# Reading an antibody interface on bacterial UDP-glucose 6-dehydrogenase

The target is bacterial UDP-glucose 6-dehydrogenase, an enzyme that oxidises UDP-glucose to UDP-glucuronate. The sequence used here may be only one domain of it.

Target sequence: MVDKLLDLCGGSFNGKTVAVLGVTFKPNTDDMRDAPALTIVPALVGGGARVRTVDPQGRREGEALLPGVSWMDDPYEAAEGADLLVVLTEWNEFRALDLSALSERMSVPRMADLRNVYAPEDARRAGFEAYDSIGRVGYGSET

The binder is an antibody Fv, with one heavy and one light variable domain.

Starting design, heavy and light chains: VH: EVQLQQSGPELVKPGASVKVSCKASGYISSSAYIYWVKQNHGESLEWIAYILHVDEQTFYNQKFQGKATVTLDKSSSTAFMHLNSLTSEDSAVYYCARGRLTSEFWGQGTLVTVSA VL: QAVVTQESALTTSPGETVTLTCRSSTGAVTSAHFVNWVQEKPDHLFSGLIGVNNKRFPGVPARFSGSLTGDKAVLTITGAQTEDEAIYFCALRFKQRWVFGGGTKLTVL

Residues are numbered sequentially along each chain, not by an antibody scheme. Structures and binding outcomes alike were computed, with each verdict resting on a score of the modelled interface; nothing was measured.

The starting design sat on a strongly charged surface. Heavy Y33, Y50, L52 and F59 gathered around target E80, while heavy D55 formed salt bridges with target R50 and R52. Heavy R100 paired with target E77, and L101 lay beside it against Y76. The light chain covered the neighbouring helix and loop: F34 packed on target Y76, A101 and R105, K95 bonded to E104 and M106, and R93 faced E80 with R105 close by.

## Heavy Y50->D

The first variant carried heavy Y50->D, in CDR-H2. For this mutation, the model expected binding to fall sharply. Y50 had packed on target E80 and hydrogen-bonded to it. With D50 the model gave no reliable placement of the complex, so no new contacts can be read. A likely reason is charge: aspartate would set a negative group beside the acidic E80. The starting design remained the incumbent.

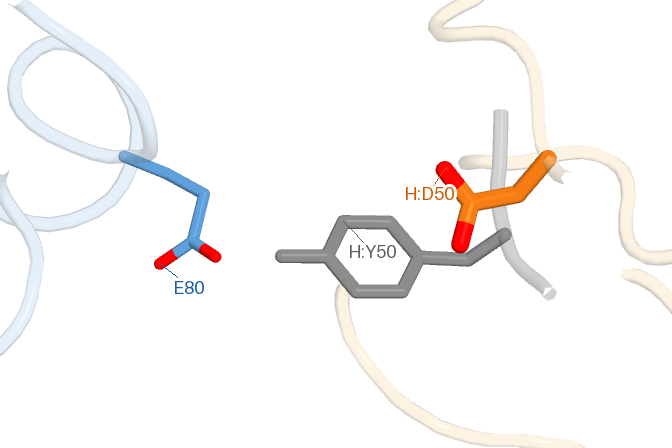
Close-up of heavy Y50->D near target E80, with the old side chain in gray, the new one in orange and the target residue in blue. Throughout, dashed lines are the polar contacts of just the one model drawn; the description keeps to bonds found in a majority of the models.

## Heavy D55->A

The next variant carried heavy D55->A, also in CDR-H2. Its predicted binding strength seemed far lower than the incumbent's. D55 had packed on target R50 and made salt bridges with R50 and R52. Alanine has no charge to offer two arginines, which probably explains the loss, although the model again settled on no dependable pose. The incumbent was unchanged.

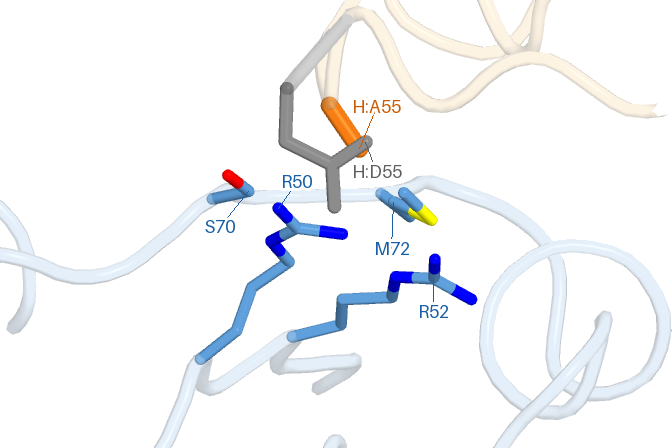
Close-up of heavy D55->A with target R50, R52, S70 and M72.

## Heavy D55->N

Heavy D55->N tested the same position with a side chain of nearly the same size. Under this variant, interaction with the target was predicted to be strongly disfavoured. Asparagine is polar but neutral, so it could not replace the salt bridges to target R50 and R52. Taken with D55->A, this suggests that the negative charge matters here, not merely size or polarity. That remains an inference, since this complex also lacked a trustworthy pose. The starting design stayed in place.

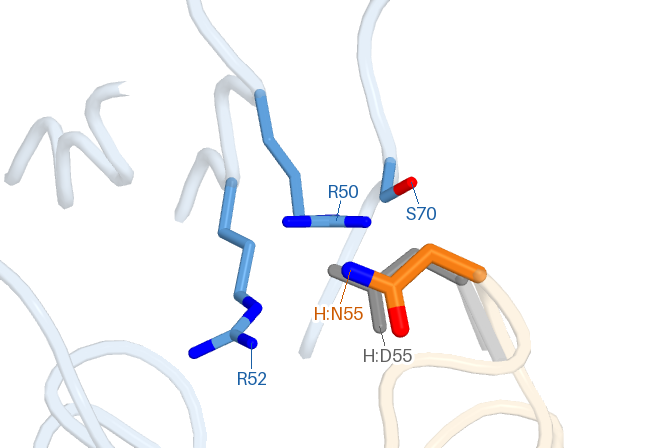
Close-up of heavy D55->N, laid onto the earlier design's pose, with target R50, R52 and S70.

## Heavy R100->H

This variant carried heavy R100->H, in CDR-H3. If tested, it would be expected to come out behind the incumbent. R100 had packed on target E77 and formed a salt bridge with it; H100 kept only a hydrogen bond to E77. Histidine is shorter and usually much less positively charged, so a weaker hold on the acid is the likely cause. Light K95 gained a bond to the backbone of S103, but heavy D55 lost its salt bridge with R50, and Y33 and F59 each lost a packing contact. The incumbent was kept.

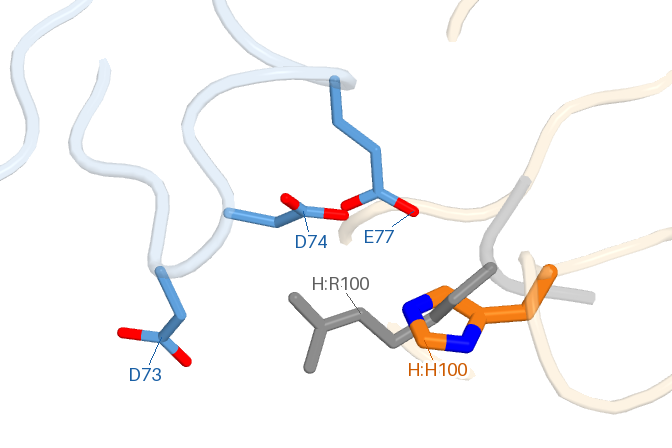
Close-up of heavy R100->H with target D73, D74 and E77.

## Light A32->S

Light A32->S changed a small residue in CDR-L1. Assuming the binder acquired it, the complex was predicted to be about as stable as before. A32 had packed on target E104, and S32 did the same. The added hydroxyl made no recorded hydrogen bond, which fits the flat result. The starting design was still the one to beat.

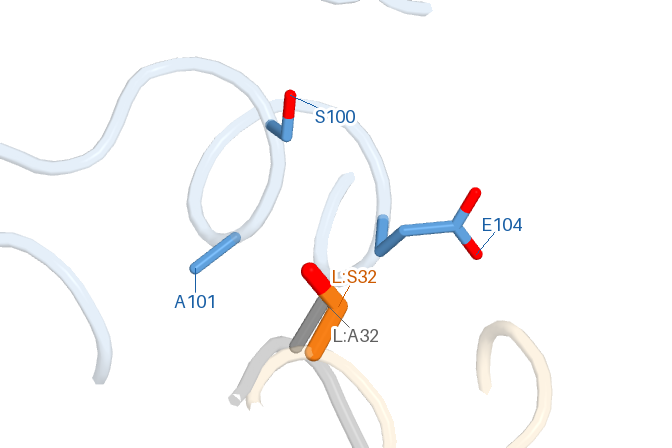
Close-up of light A32->S with target S100, A101 and E104.

## Heavy A32->G

Heavy A32->G removed a methyl group in CDR-H1. For this mutation, the model expected binding to rise. A32 had made no steady contact with the target, whereas the backbone of G32 hydrogen-bonded to target E77. Glycine's small size may have allowed that closer approach. The variant became the incumbent, and A32->G was carried forward.

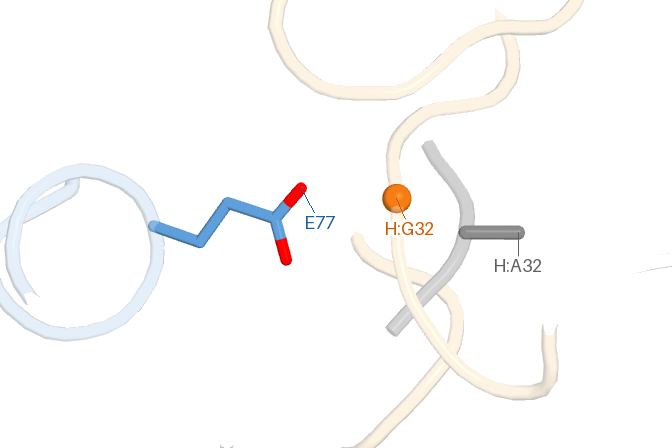
Close-up of heavy A32->G with target E77.

## Light Q96->R

Built on the new incumbent, this variant carried light Q96->R, in CDR-L3. Its predicted binding strength seemed lower than the incumbent's. Q96 had hydrogen-bonded to target E80 and to the backbone of R105. R96 instead packed on R105 and S107 and bonded to the backbone of M106, a partner that light K95 then lost. Heavy Q57 also lost its bond to T17, and light A32 its packing on E104. Adding positive charge beside R105 may have been part of the cost. The mutation was not kept.

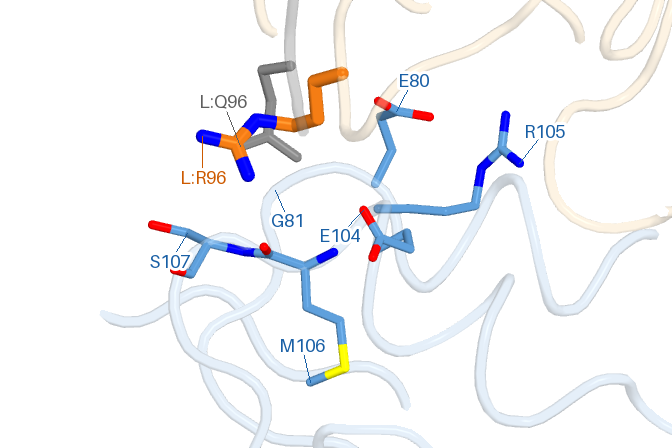
Close-up of light Q96->R with target E80, G81, E104, R105, M106 and S107.

## Heavy L101->Y

Heavy L101->Y placed an aromatic ring in CDR-H3. Under this variant, interaction with the target was predicted to be essentially unaffected. L101 had packed on target Y76 and E77. Y101 kept both contacts, added packing on R105, and hydrogen-bonded to D74 and to the backbone of E77. Elsewhere, light S31 lost its bond to D98, light F34 its packing on Y76, and heavy V54 its packing on S70. Those losses may have offset the local gains. The A32->G design remained the incumbent.

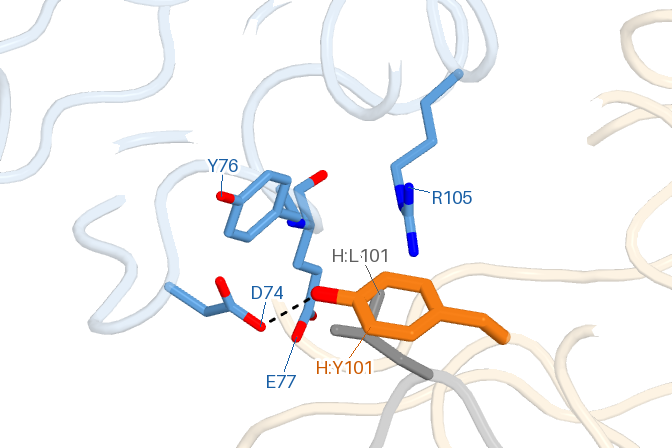
Close-up of heavy L101->Y with target D74, Y76, E77 and R105.

## Heavy Q57->Y

Heavy Q57->Y replaced a polar side chain in CDR-H2 with an aromatic one. If tested, it would be expected to come out ahead of the incumbent. Q57 had hydrogen-bonded to target T17 and R52 and packed on R50. Y57 gave up both bonds, kept the packing on R50 and added packing on G81. The broader aromatic surface may have more than repaid the lost polar contacts, though other contacts shifted too: heavy Y33 gained a bond to R105, while heavy D55 lost its packing on R50. Q57->Y joined A32->G in the new incumbent.

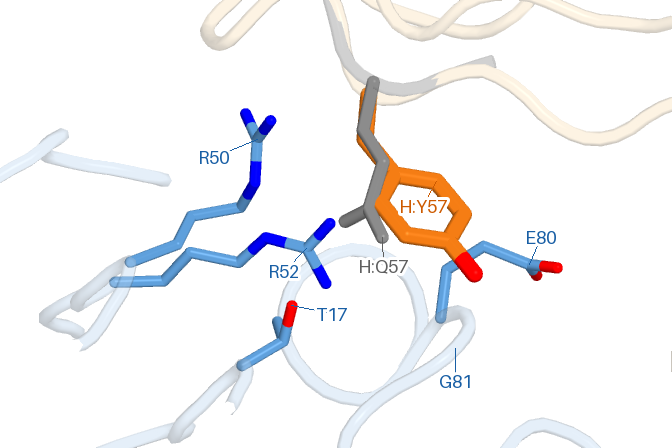
Close-up of heavy Q57->Y with target T17, R50, R52, E80 and G81.

## Light R93->S

Light R93->S shortened a charged side chain in CDR-L3. Assuming the binder acquired it, the complex was predicted to be more stable. R93 had formed a salt bridge with target E80, but its positive charge also lay close to that of R105. S93 gave up the salt bridge and hydrogen-bonded to R105. Relief from like-charge repulsion is a plausible reason. Heavy Y57 also gained packing on E80, and heavy D55 regained its packing on R50. The incumbent now held A32->G, Q57->Y and R93->S.

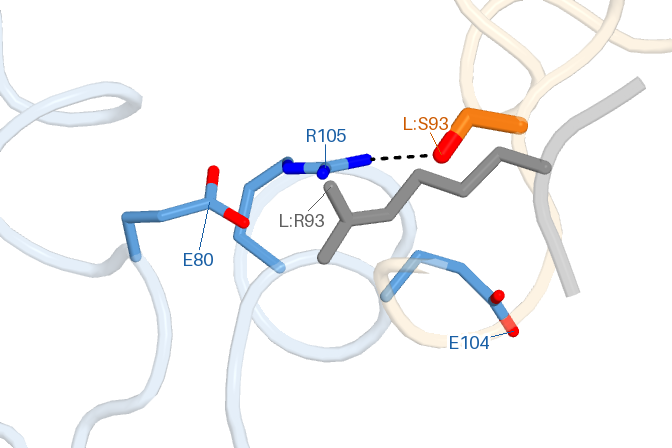
Close-up of light R93->S with target E80, E104 and R105.

## Heavy Y33->N

Heavy Y33->N put a small polar residue in CDR-H1. For this mutation, the model expected binding to fall. Y33 had packed on target E77 and E80 and hydrogen-bonded to E80; N33 was left with only a marginal contact with E80. Heavy G32 gained a backbone hydrogen bond to E77, but Y57 lost its packing on E80. Asparagine probably offered too little surface to fill the space. The incumbent stood.

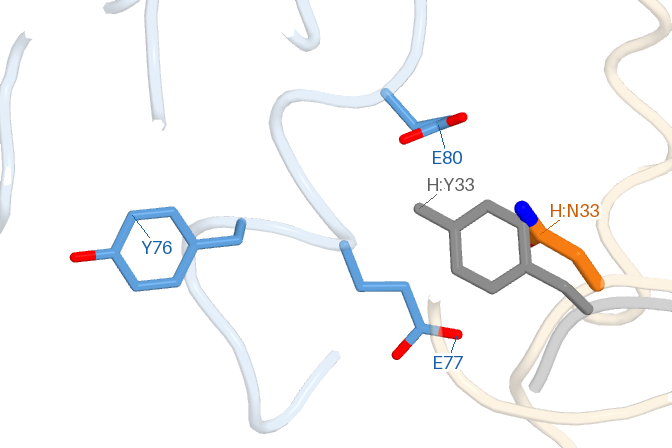
Close-up of heavy Y33->N with target Y76, E77 and E80.

## Heavy Y33->L

Heavy Y33->L tried a bulky nonpolar residue at the same site. Its predicted binding strength seemed about level with the incumbent's. L33 lost the hydrogen bond to target E80 but still packed on E77 and E80. Set beside Y33->N, this suggests that packing bulk counts for more here than the tyrosine's hydrogen bond. The incumbent was retained.

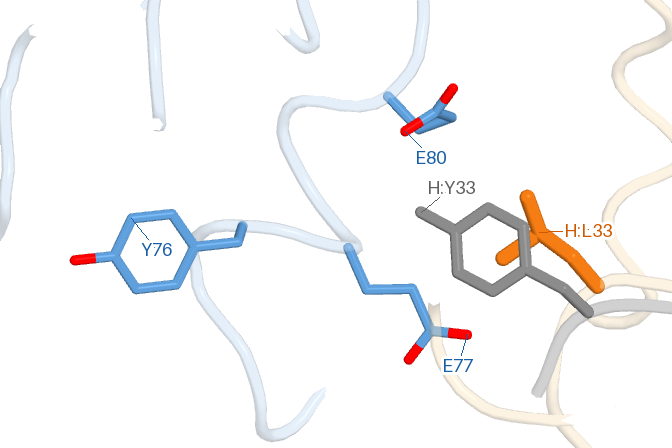
Close-up of heavy Y33->L with target Y76, E77 and E80.

## Heavy L101->Q

Heavy L101->Q returned to CDR-H3 with a polar side chain. Under this variant, interaction with the target was predicted to be much the same. L101 had packed on target Y76, E77 and R105; Q101 exchanged all of that for a hydrogen bond to D74. Heavy G32 and light A32 each gained a backbone hydrogen bond, to E77 and R105 respectively. The new polar contacts may have balanced the lost packing. The incumbent did not change.

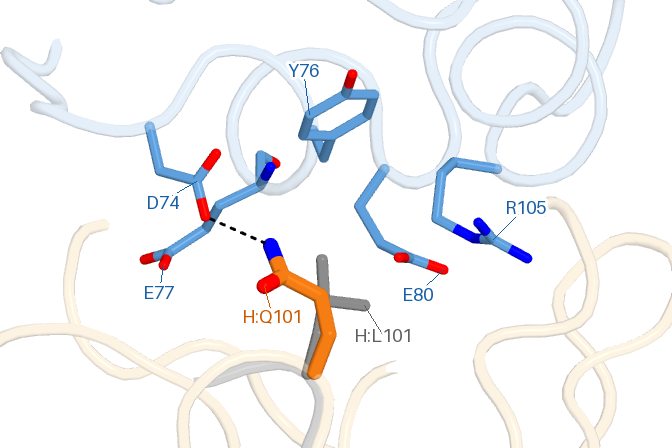
Close-up of heavy L101->Q with target D74, Y76, E77, E80 and R105.

## Light K95->Y

The last variant carried light K95->Y, in CDR-L3. If tested, it would be expected to come out far behind the incumbent. K95 had made a backbone hydrogen bond to target E104, and its side chain had bonded to the backbone of M106. No dependable pose emerged with Y95, so its contacts are unknown. A rigid aromatic ring is probably a poor substitute for lysine's flexible, charged chain.

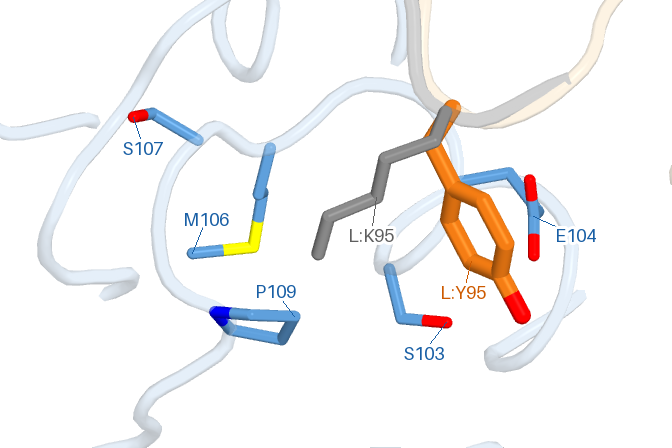
Close-up of light K95->Y, laid onto the earlier design's pose, with target S103, E104, M106, S107 and P109.

## The final design

The overall best was therefore the starting design with heavy A32->G plus heavy Q57->Y plus light R93->S. Its binding was predicted to be far stronger than the start's, with a confidently modelled interface.

Final design, heavy and light chains: VH: EVQLQQSGPELVKPGASVKVSCKASGYISSSGYIYWVKQNHGESLEWIAYILHVDEYTFYNQKFQGKATVTLDKSSSTAFMHLNSLTSEDSAVYYCARGRLTSEFWGQGTLVTVSA VL: QAVVTQESALTTSPGETVTLTCRSSTGAVTSAHFVNWVQEKPDHLFSGLIGVNNKRFPGVPARFSGSLTGDKAVLTITGAQTEDEAIYFCALSFKQRWVFGGGTKLTVL

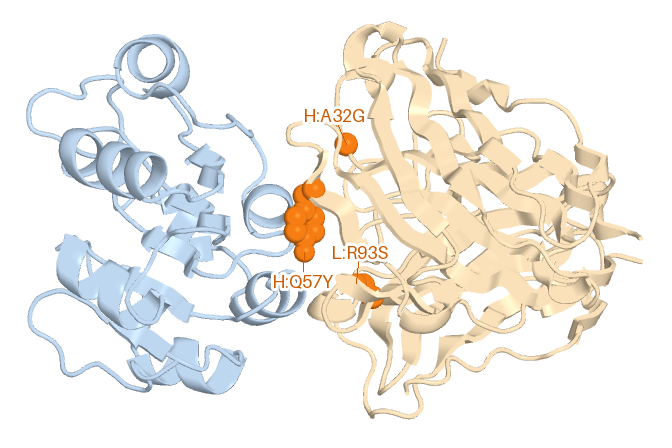
The whole final complex, with the target in pale blue, the binder in pale orange and the side chains that differ from the start as orange spheres.

## What this target wants from a binder

The predictions favoured matching the target's charges. Heavy D55 should stay acidic opposite target R50 and R52, since both neutral replacements were predicted to do much worse. Heavy R100 answered E77, and in the final model D73 as well; histidine was a weaker substitute. Heavy Y50 suited E80, where an added acid was predicted to be costly.

Around E80 and G81, bulk helped. Heavy Y57 offered an aromatic packing surface, and heavy position 33 accepted tyrosine or leucine but not asparagine without a predicted loss. Heavy 101 was tolerant: leucine, tyrosine and glutamine came out about level.

Near R105, the predictions argued against extra positive charge on the light chain: serine was preferred to arginine at 93, and glutamine to arginine at 96. Light K95 is best left alone on present evidence, though only tyrosine was tried there. Light A32 could be alanine or serine.

Glycine at heavy 32 was favoured, but the reason is less secure, because its bond to E77 was absent from the final model. The failed poses also limit what can be said about Y50, D55 and K95: they show predicted intolerance, not its mechanism.